# Meeting a basic patch on a YlxR domain with a nanobody

The target is a YlxR domain-containing protein from an Actinomycetes bacterium, and the binder is a nanobody (VHH). The patch it has to cover is crowded with arginine, with a lysine, a histidine and a few aromatic residues in between. Such a surface invites acidic side chains, but charge alone is a blunt tool. Each arginine is long and also well served by water, so a binder has to place its acids accurately, and it still needs uncharged contacts to fill the gaps. The question at each position is whether charge, bulk or polarity serves best there.

Structures and binding effects alike are computed here, not measured; they are plausible, but remain predictions.

Target sequence: MPIPIRSCIACRKRENYSELLRVVRVGNQVLPDEDHRKFGRGAWLHRNCFDLAKERRSFQRAFRTDESLSMEPLEKFLNN

Starting binder sequence: QVQLVESGGGLVQAGASLRLSCAASGSTSGIDIEEAGWYRQAPGKQRELVAAIDTDTGIANYADSVKGRFTISRDRAKNMVYLQMNSLKPEDTAVYYCNFDFDLDGRDYDSWGQGTQVTVSS

The predicted pose of the binder on its target:
């Protein structure tokens, strides 16, 4: 099986998807999705690009929304 | 430049099945479709995601209201995405839209179709 290539939403580098974390939007929250099975359209992020993604509003751009999004669930996951 | 065309809608009775198709047309050369989704919009309601699929891996996810009844699938060679809808209910009545996320020359794009009507009568 060819390995999918995806872009990190923050730094825009294209990587083997195994190097990235899938995240989904649920309501106004951004959730991590390690097994790629959470309901929603996905975005992809290097684990170490979380602060860059916040700085660049990468989550809002990826989910095509001007609404405020809570990254608290994702932040807790990444700091665990 | 990329146009999506949904087909397969119609008027059916509750309990019936329908298979929706979504085809990409236009300038599809060099396009890498990464994910696709089916959405629906009933009159007076917001458009809602029904199912999504990673077109590379085939991993799919579904809204709770359709789990076990609907199946999203793809044919990568033909740039086609399908929604098999079984055990249809009147609550499934909506216009169904497909959406593709794709990469072209390292940039992310998406595209929408015009929709196909599904009407389920009791």
């Amino acid at each position: 099986m060819p390995i999918p290539i995806r872009s990190c939403i923050a730094c825009r580098k294209r990587e083997n998807y195994s190097e990235l974390l899938r995240v989904v939007r649920v309501g106004n929250q951004v959730l991590p999705d390690e097994d790629h099975r959470k309901f929603g359209r996905g975005a992809w992020l290097h684990r170490n690009c979380f602060d860059l993604a916040k700085e660049r509003r990468s989550f809002q751009r990826a989910f095509r929304t001007d609404e405020s999004l809570s990254m608290e669930p994702l932040e807790k996951f990444l700091n665990n | 430049q990329v146009q999506l065309v949904e087909s397969g809608g119609g008027l059916v009775q509750a309990g019936a099945s329908l298979r929706l198709s979504c085809a990409a047309s236009g300038s599809t050369s060099g396009i890498d479709i990464e994910e696709a989704g089916w959405y629906r919009q009933a009159p007076g309601k917001q458009r809602e995601l029904v199912a999504a699929i990673d077109t590379d891996t085939g991993i799919a996810n579904y809204a709770d209201s359709v789990k076990g009844r609907f199946t999203i699938s793809r044919d990568r060679a033909k740039n086609m995405v399908y929604l098999q809808m079984n055990s249809l209910k009147p609550e499934d009545t909506a216009v169904y839209y497909c959406n593709f996320d794709f990469d072209l020359d390292g940039r992310d794009y998406d595209s929408w179709g015009q929709g196909t009507q599904v009407t389920v009568s009791s």

In the starting model, binder E34 and E35 in CDR1 face target R6, R14, R22 and R41. In CDR2, D54 and D56 pair with R6, T57 touches Y17, I59 lies against H36 and R37, and N61 holds the loop around K38, F39 and G40. The CDR3 acids D101, D103, D108 and D110 reach R41, R64, R14 and R12, while N99 hydrogen-bonds to R41. Framework residues Y39, L49 and A63 complete the contact around F39 to R41.

## T to V at position 55

Next to the running best, here the starting design, the variant with V at position 55 is predicted to bind the target better. The replacement is carried forward.

Position 55 is in CDR2, between the acids that pair with R6. Neither the old threonine nor the new valine makes a lasting contact with the target. Valine is close to threonine in size but lacks the hydroxyl group, and the contacts do not show why that should help.

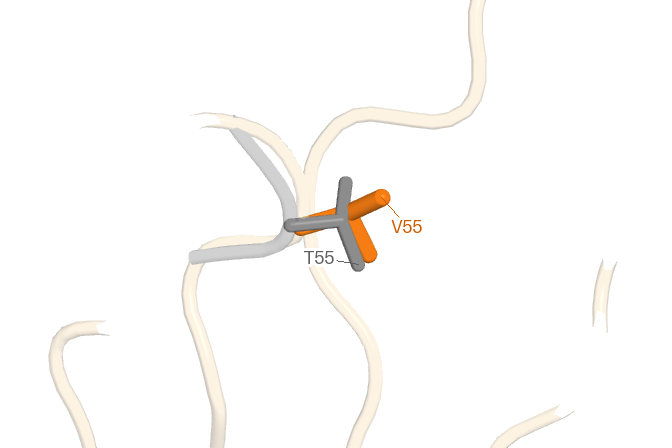
T to V at position 55, old side chain gray and new one orange; no residue of the target, which would be blue, is close enough to be drawn. Throughout, dashed lines are the polar contacts of just the one model drawn; the discussion ignores those that don't recur across predictions.

## I to Y at position 59

Outcome of I to Y at position 59: the replacement is predicted to destabilize the complex with the target. It is not kept.

In the running best, I59 of CDR2 lies against target H36, and Y59 does the same. The larger side chain therefore wins no new partner, while nearby N61 loses its hydrogen bond to the backbone of K38. A likely reason is that the extra bulk and the hydroxyl group disturb this neighborhood without paying for themselves.

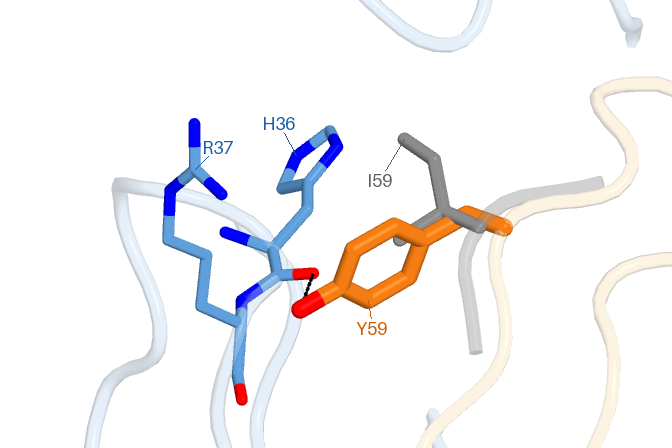
I to Y at position 59, with target residues H36 and R37.

## E to W at position 35

Relative to the running best, E to W at position 35 is predicted to weaken the association with the target by a large margin. The glutamate stays.

E35, in CDR1, does a great deal: its side chain forms salt bridges with target R22 and R41 and hydrogen-bonds to the backbone of G42, and its own backbone hydrogen-bonds to R41. W35 keeps only the packing against R41. Contacts made by E34, L49 and I59 also thin out. The probable cause is the missing negative charge, which an aromatic ring cannot replace between two arginines.

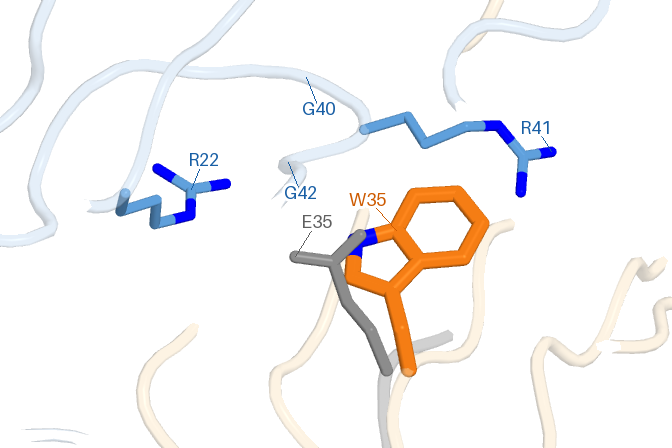
E to W at position 35, with target residues R22, G40, R41 and G42.

## D to Y at position 101

With Y in place of D at position 101, the binder is expected to bind far less tightly. The running best keeps its aspartate.

D101 sits in CDR3 and forms a salt bridge with target R41. The model does not place the tyrosine reliably, so its new contacts cannot be read. What is certain is that tyrosine carries no negative charge to offer R41, and that loss probably matters.

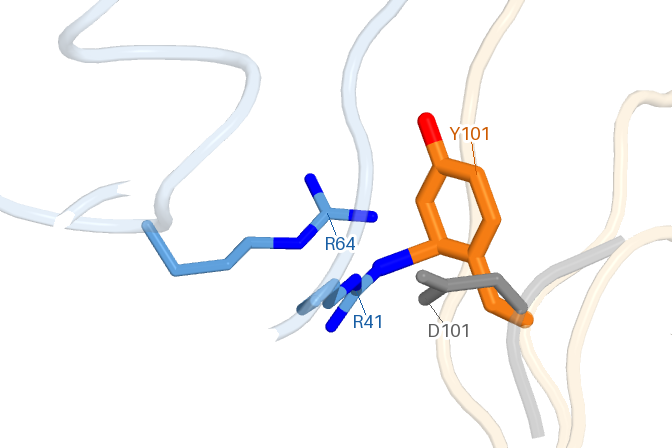
D to Y at position 101, with target residues R41 and R64.

## A to P at position 52

Next to the running best, the variant with P at position 52 is predicted to bind the target worse. It is set aside.

A52 of CDR2 makes only slight contact with target G40 and R41, whereas P52 rests against F39. There are other gains: D54 now touches H36, N61 hydrogen-bonds to the backbone of R37, and the backbone of Y109 hydrogen-bonds to R64. Against these, E35 no longer packs against R41, and N61 gives up its packing on K38 and its hydrogen bond to the backbone of G40. With contacts both won and lost, the tally does not settle why the prediction falls.

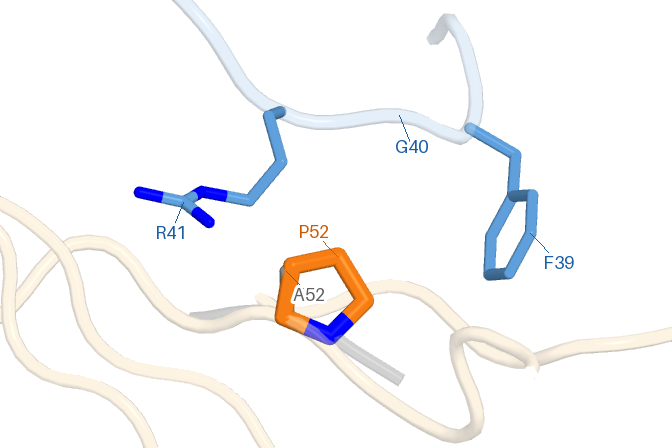
A to P at position 52, with target residues F39, G40 and R41.

## D to F at position 101 and D to S at position 110

Outcome of D to F at position 101 with D to S at position 110: the pair is predicted to destabilize the complex with the target severely. Neither replacement is kept.

Both positions are in CDR3. In the running best, D101 forms a salt bridge with target R41, while D110 pairs with R64 and packs against it. The variant's modelled pose is too uncertain to show what F101 or S110 does. Two negative charges facing arginines are gone, which may well explain the drop, but their shares cannot be separated.

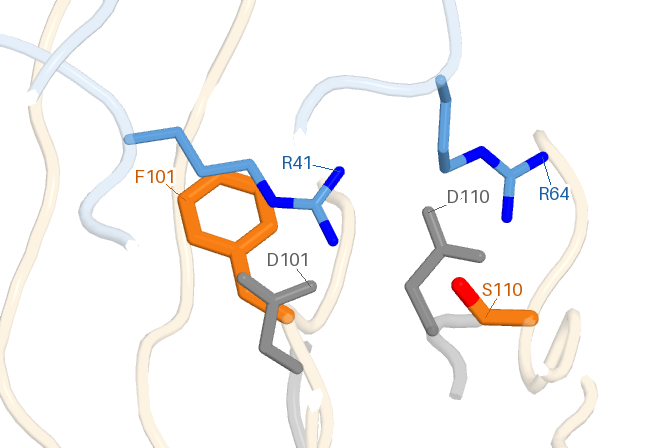
D to F at position 101 and D to S at position 110, with target residues R41 and R64.

## N to K at position 61 and D to T at position 101

Relative to the running best, N to K at position 61 together with D to T at position 101 is predicted to weaken the association with the target greatly. Both are dropped.

N61, in CDR2, packs on target K38 and F39, and its side chain hydrogen-bonds to the backbone of K38 and G40. D101 again supplies the salt bridge with R41. The new side chains have no dependable placement. The pair adds a positive charge and removes a negative one beside a basic surface, a plausible source of repulsion, though the step cannot say which replacement costs more.

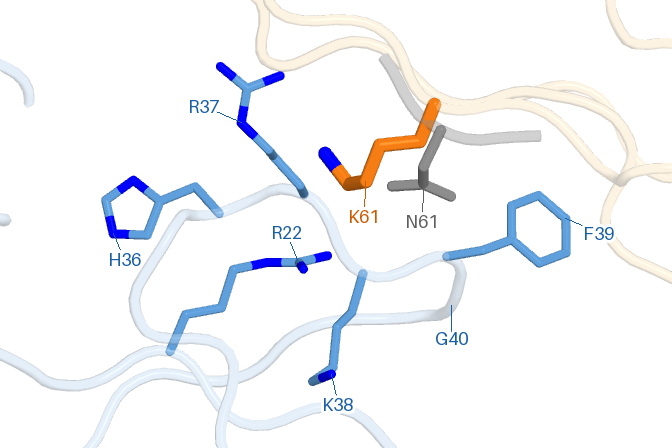
N to K at position 61, with target residues R22, H36, R37, K38, F39 and G40.

## D to Y at position 56 and D to S at position 105

With Y at position 56 and S at position 105, the binder is expected to bind much less tightly. The running best is unchanged.

D56 of CDR2 packs on target P4 and forms a salt bridge with R6, whereas D105 of CDR3 has no lasting contact. No trustworthy pose emerges for the variant. Losing the charge opposite R6 is the more visible change, but the two replacements were made together and D105 cannot be cleared of blame.

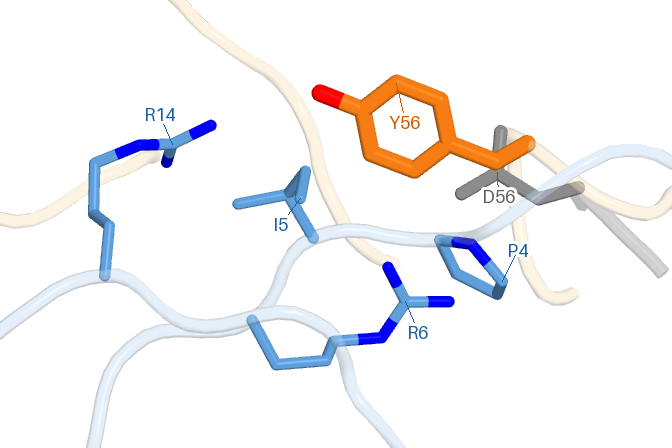
D to Y at position 56, with target residues P4, I5, R6 and R14.

## G to D at position 37 and N to R at position 99

Next to the running best, the variant with D at position 37 and R at position 99 is predicted to bind the target worse. Neither replacement goes forward.

G37 of CDR1 only grazes target R41, and D37 makes no lasting contact. In CDR3, N99 hydrogen-bonds to R41; R99 packs against that same arginine, setting two positive charges close together. Elsewhere, I59 gains contact with R37 and D110 a salt bridge with R41, but the backbone hydrogen bonds from E34 to R6 and from E35 to R41 disappear, as does E35's packing on R41. Repulsion between R99 and R41 is a reasonable suspect, not an isolated cause.

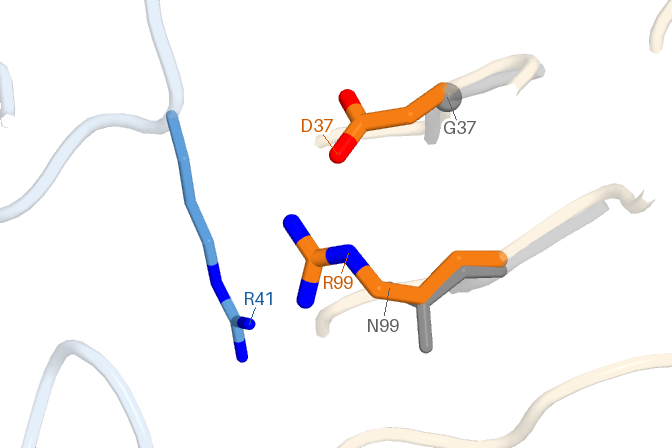
G to D at position 37 and N to R at position 99, with target residue R41.

## E to A at position 35

Outcome of E to A at position 35: the replacement is predicted to destabilize the complex with the target strongly. The glutamate remains.

This revisits the CDR1 residue that bridges target R22 and R41 and reaches the backbone of G42. Alanine is small and uncharged, so it can supply none of those side-chain interactions. The variant's own pose is not reliable enough to describe. Since bulky tryptophan and small alanine both fare badly here, the shared loss of charge is a more likely explanation than size.

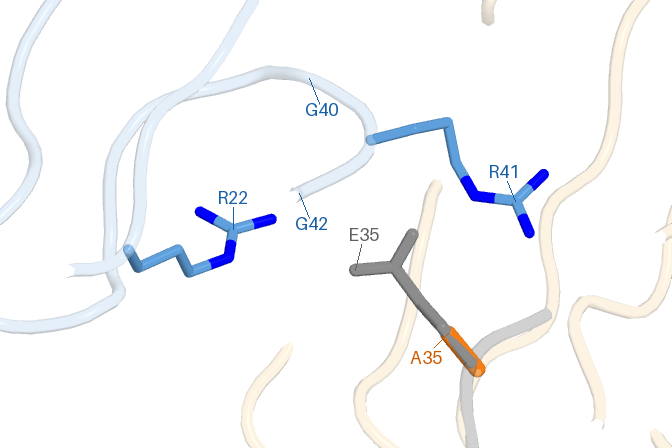
E to A at position 35, laid onto the earlier design's pose, with target residues R22, G40, R41 and G42.

## E to W at position 34

Relative to the running best, E to W at position 34 is predicted to weaken the association with the target heavily. It is rejected.

E34 of CDR1 packs on target R6, hydrogen-bonds to it through its backbone, and forms a salt bridge with R14. W34 still packs on R6 and adds G42 and W44, and the backbone of Y109 gains a hydrogen bond to R64. Yet the salt bridge and E34's backbone hydrogen bond are both lost. The added aromatic surface apparently does not make up for the missing charge.

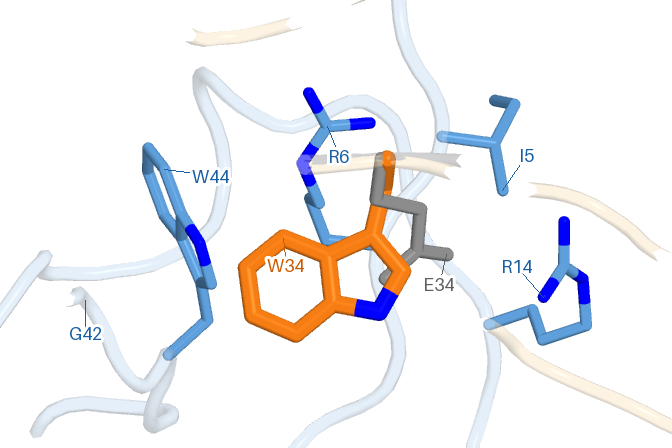
E to W at position 34, with target residues I5, R6, R14, G42 and W44.

## F to Y at position 100

With Y instead of F at position 100, the binder is expected to bind far less tightly. The phenylalanine is retained.

F100, in CDR3, makes only a light contact with target R41, and so does Y100. The replacement merely adds a hydroxyl group to the ring. Around it, the model loses E34's backbone hydrogen bond to R6, I59's packing on H36 and N61's hydrogen bond to the backbone of K38. Those losses fit the direction of the prediction, but how one added hydroxyl leads to them is not evident.

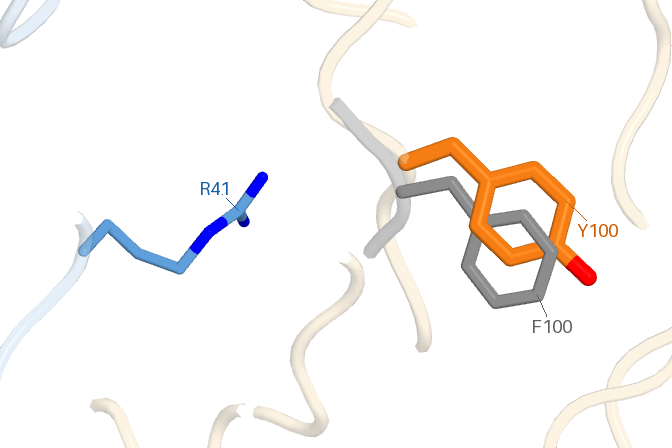
F to Y at position 100, with target residue R41.

## T to P at position 57

Next to the running best, the variant with P at position 57 is predicted to bind the target much worse. Threonine stays.

T57 of CDR2 packs against target Y17. P57 makes only faint contact with Y17 and P4. Next door, D56 loses its salt bridge with R6, and N61 its hydrogen bond to the backbone of K38. The lost charge pairing at D56 probably contributes more than the weaker touch on Y17.

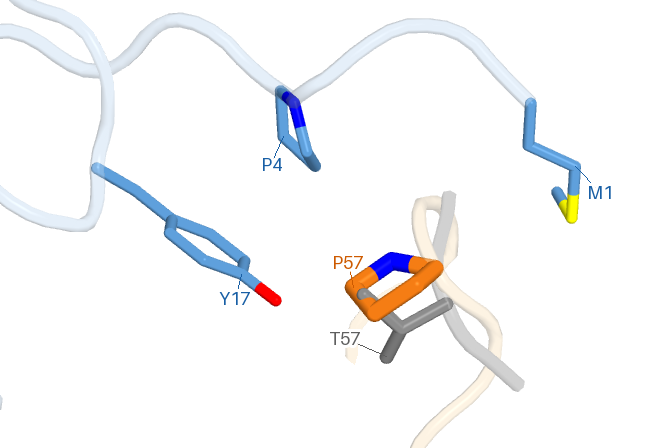
T to P at position 57, with target residues M1, P4 and Y17.

## D to Y at position 103

Outcome of D to Y at position 103: the replacement is predicted to stabilize the complex with the target. Y103 joins the running best, alongside V55.

D103 of CDR3 packs on target R14 and forms a salt bridge with it. Y103 gives up the charge but keeps the packing. Meanwhile D108 gains a salt bridge with R14 and a hydrogen bond to S7. The tyrosine's aromatic ring may suit the long arginine side chain, while a nearby acid still answers its charge.

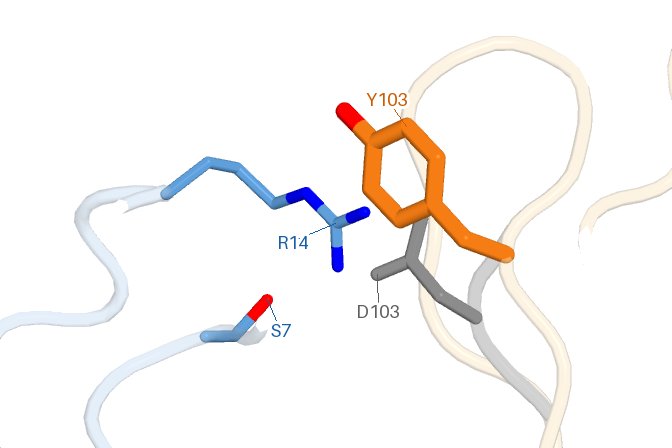
D to Y at position 103, with target residues S7 and R14.

## L to Y at position 104 and D to E at position 108

Relative to the running best, L to Y at position 104 together with D to E at position 108 is predicted to strengthen the association with the target. Both are carried forward.

Both positions are in CDR3. Neither L104 nor Y104 has a lasting target contact. D108 hydrogen-bonds to target S7 and forms salt bridges with R12 and R14; E108, which keeps the charge on a longer side chain, holds S7 and R14 but lets R12 go. D32 also loses a salt bridge with R14. The visible contacts shrink, so they do not explain the gain, and credit cannot be divided between the two replacements.

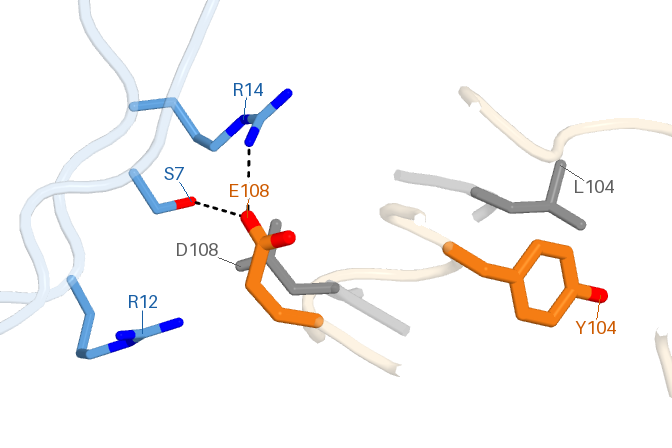
L to Y at position 104 and D to E at position 108, with target residues S7, R12 and R14.

## D to A at position 54 and Y to S at position 103

With A at position 54 and S at position 103, the binder is expected to bind far less tightly. Neither replacement is adopted.

D54 of CDR2 forms a salt bridge with target R6, and Y103 of CDR3 packs on R14. The variant has no pose firm enough to read. Alanine cannot pair with R6, and serine has far less surface to lay against R14, so either loss could contribute; the step does not separate them.

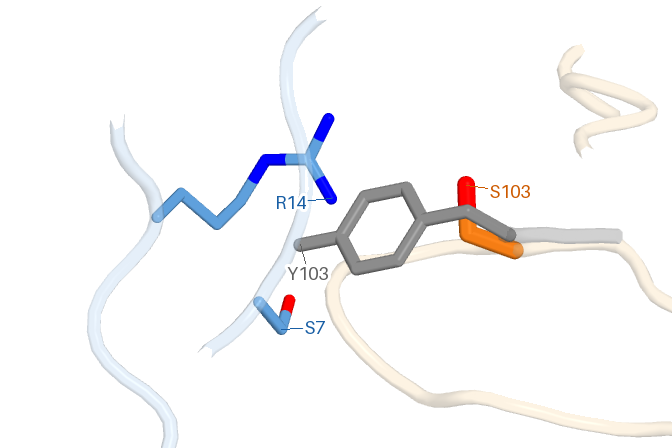
Y to S at position 103, with target residues S7 and R14.

## The final design

The overall best is the design that carries V55, Y103, Y104 and E108. It is predicted to bind far better than the starting design, and most of the original interface persists in its model.

Final binder sequence: QVQLVESGGGLVQAGASLRLSCAASGSTSGIDIEEAGWYRQAPGKQRELVAAIDVDTGIANYADSVKGRFTISRDRAKNMVYLQMNSLKPEDTAVYYCNFDFYYDGREYDSWGQGTQVTVSS

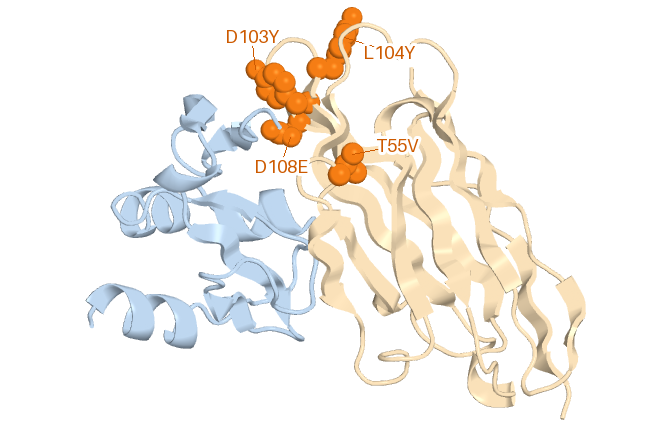
The whole final complex, target pale blue and binder pale orange, with the side chains that differ from the start shown as orange spheres.

## What this target wants from a binder

The predictions favor a frame of well-placed acids. The clearest case is E35, facing target R22 and R41, where both a large aromatic and a small side chain are predicted to cost a great deal. E34, near R6 and R14, and D101, opposite R41, also appear to need their negative charge; tyrosine alone at 101 is enough for a large predicted loss. D54 and D56 near R6, and D110 near R64, are best kept acidic too, though they were replaced only in company and the evidence is softer.

Not every acid is equally needed. At position 103 the predictions favor tyrosine over aspartate against R14, with an acid at 108 close by to meet the charge. Glutamate at 108 looks suitable, but it was tested only alongside Y104.

Between the charges, the interface favors modest, fitted side chains: isoleucine at 59 against H36, threonine at 57 against Y17, and asparagine at 61, whose side chain reaches the backbone of K38 and G40. Phenylalanine at 100 and valine at 55 are also favored, for reasons the contacts leave open.

The predictions advise against trading the key acids for aromatic or small neutral residues, and against proline at 52 or 57. Added positive charge near R41 or K38 also looks unwise, though it was tried only in combination. A new contact is no guarantee of a gain: W34 and P52 both touch more of the target, and both are predicted to bind worse.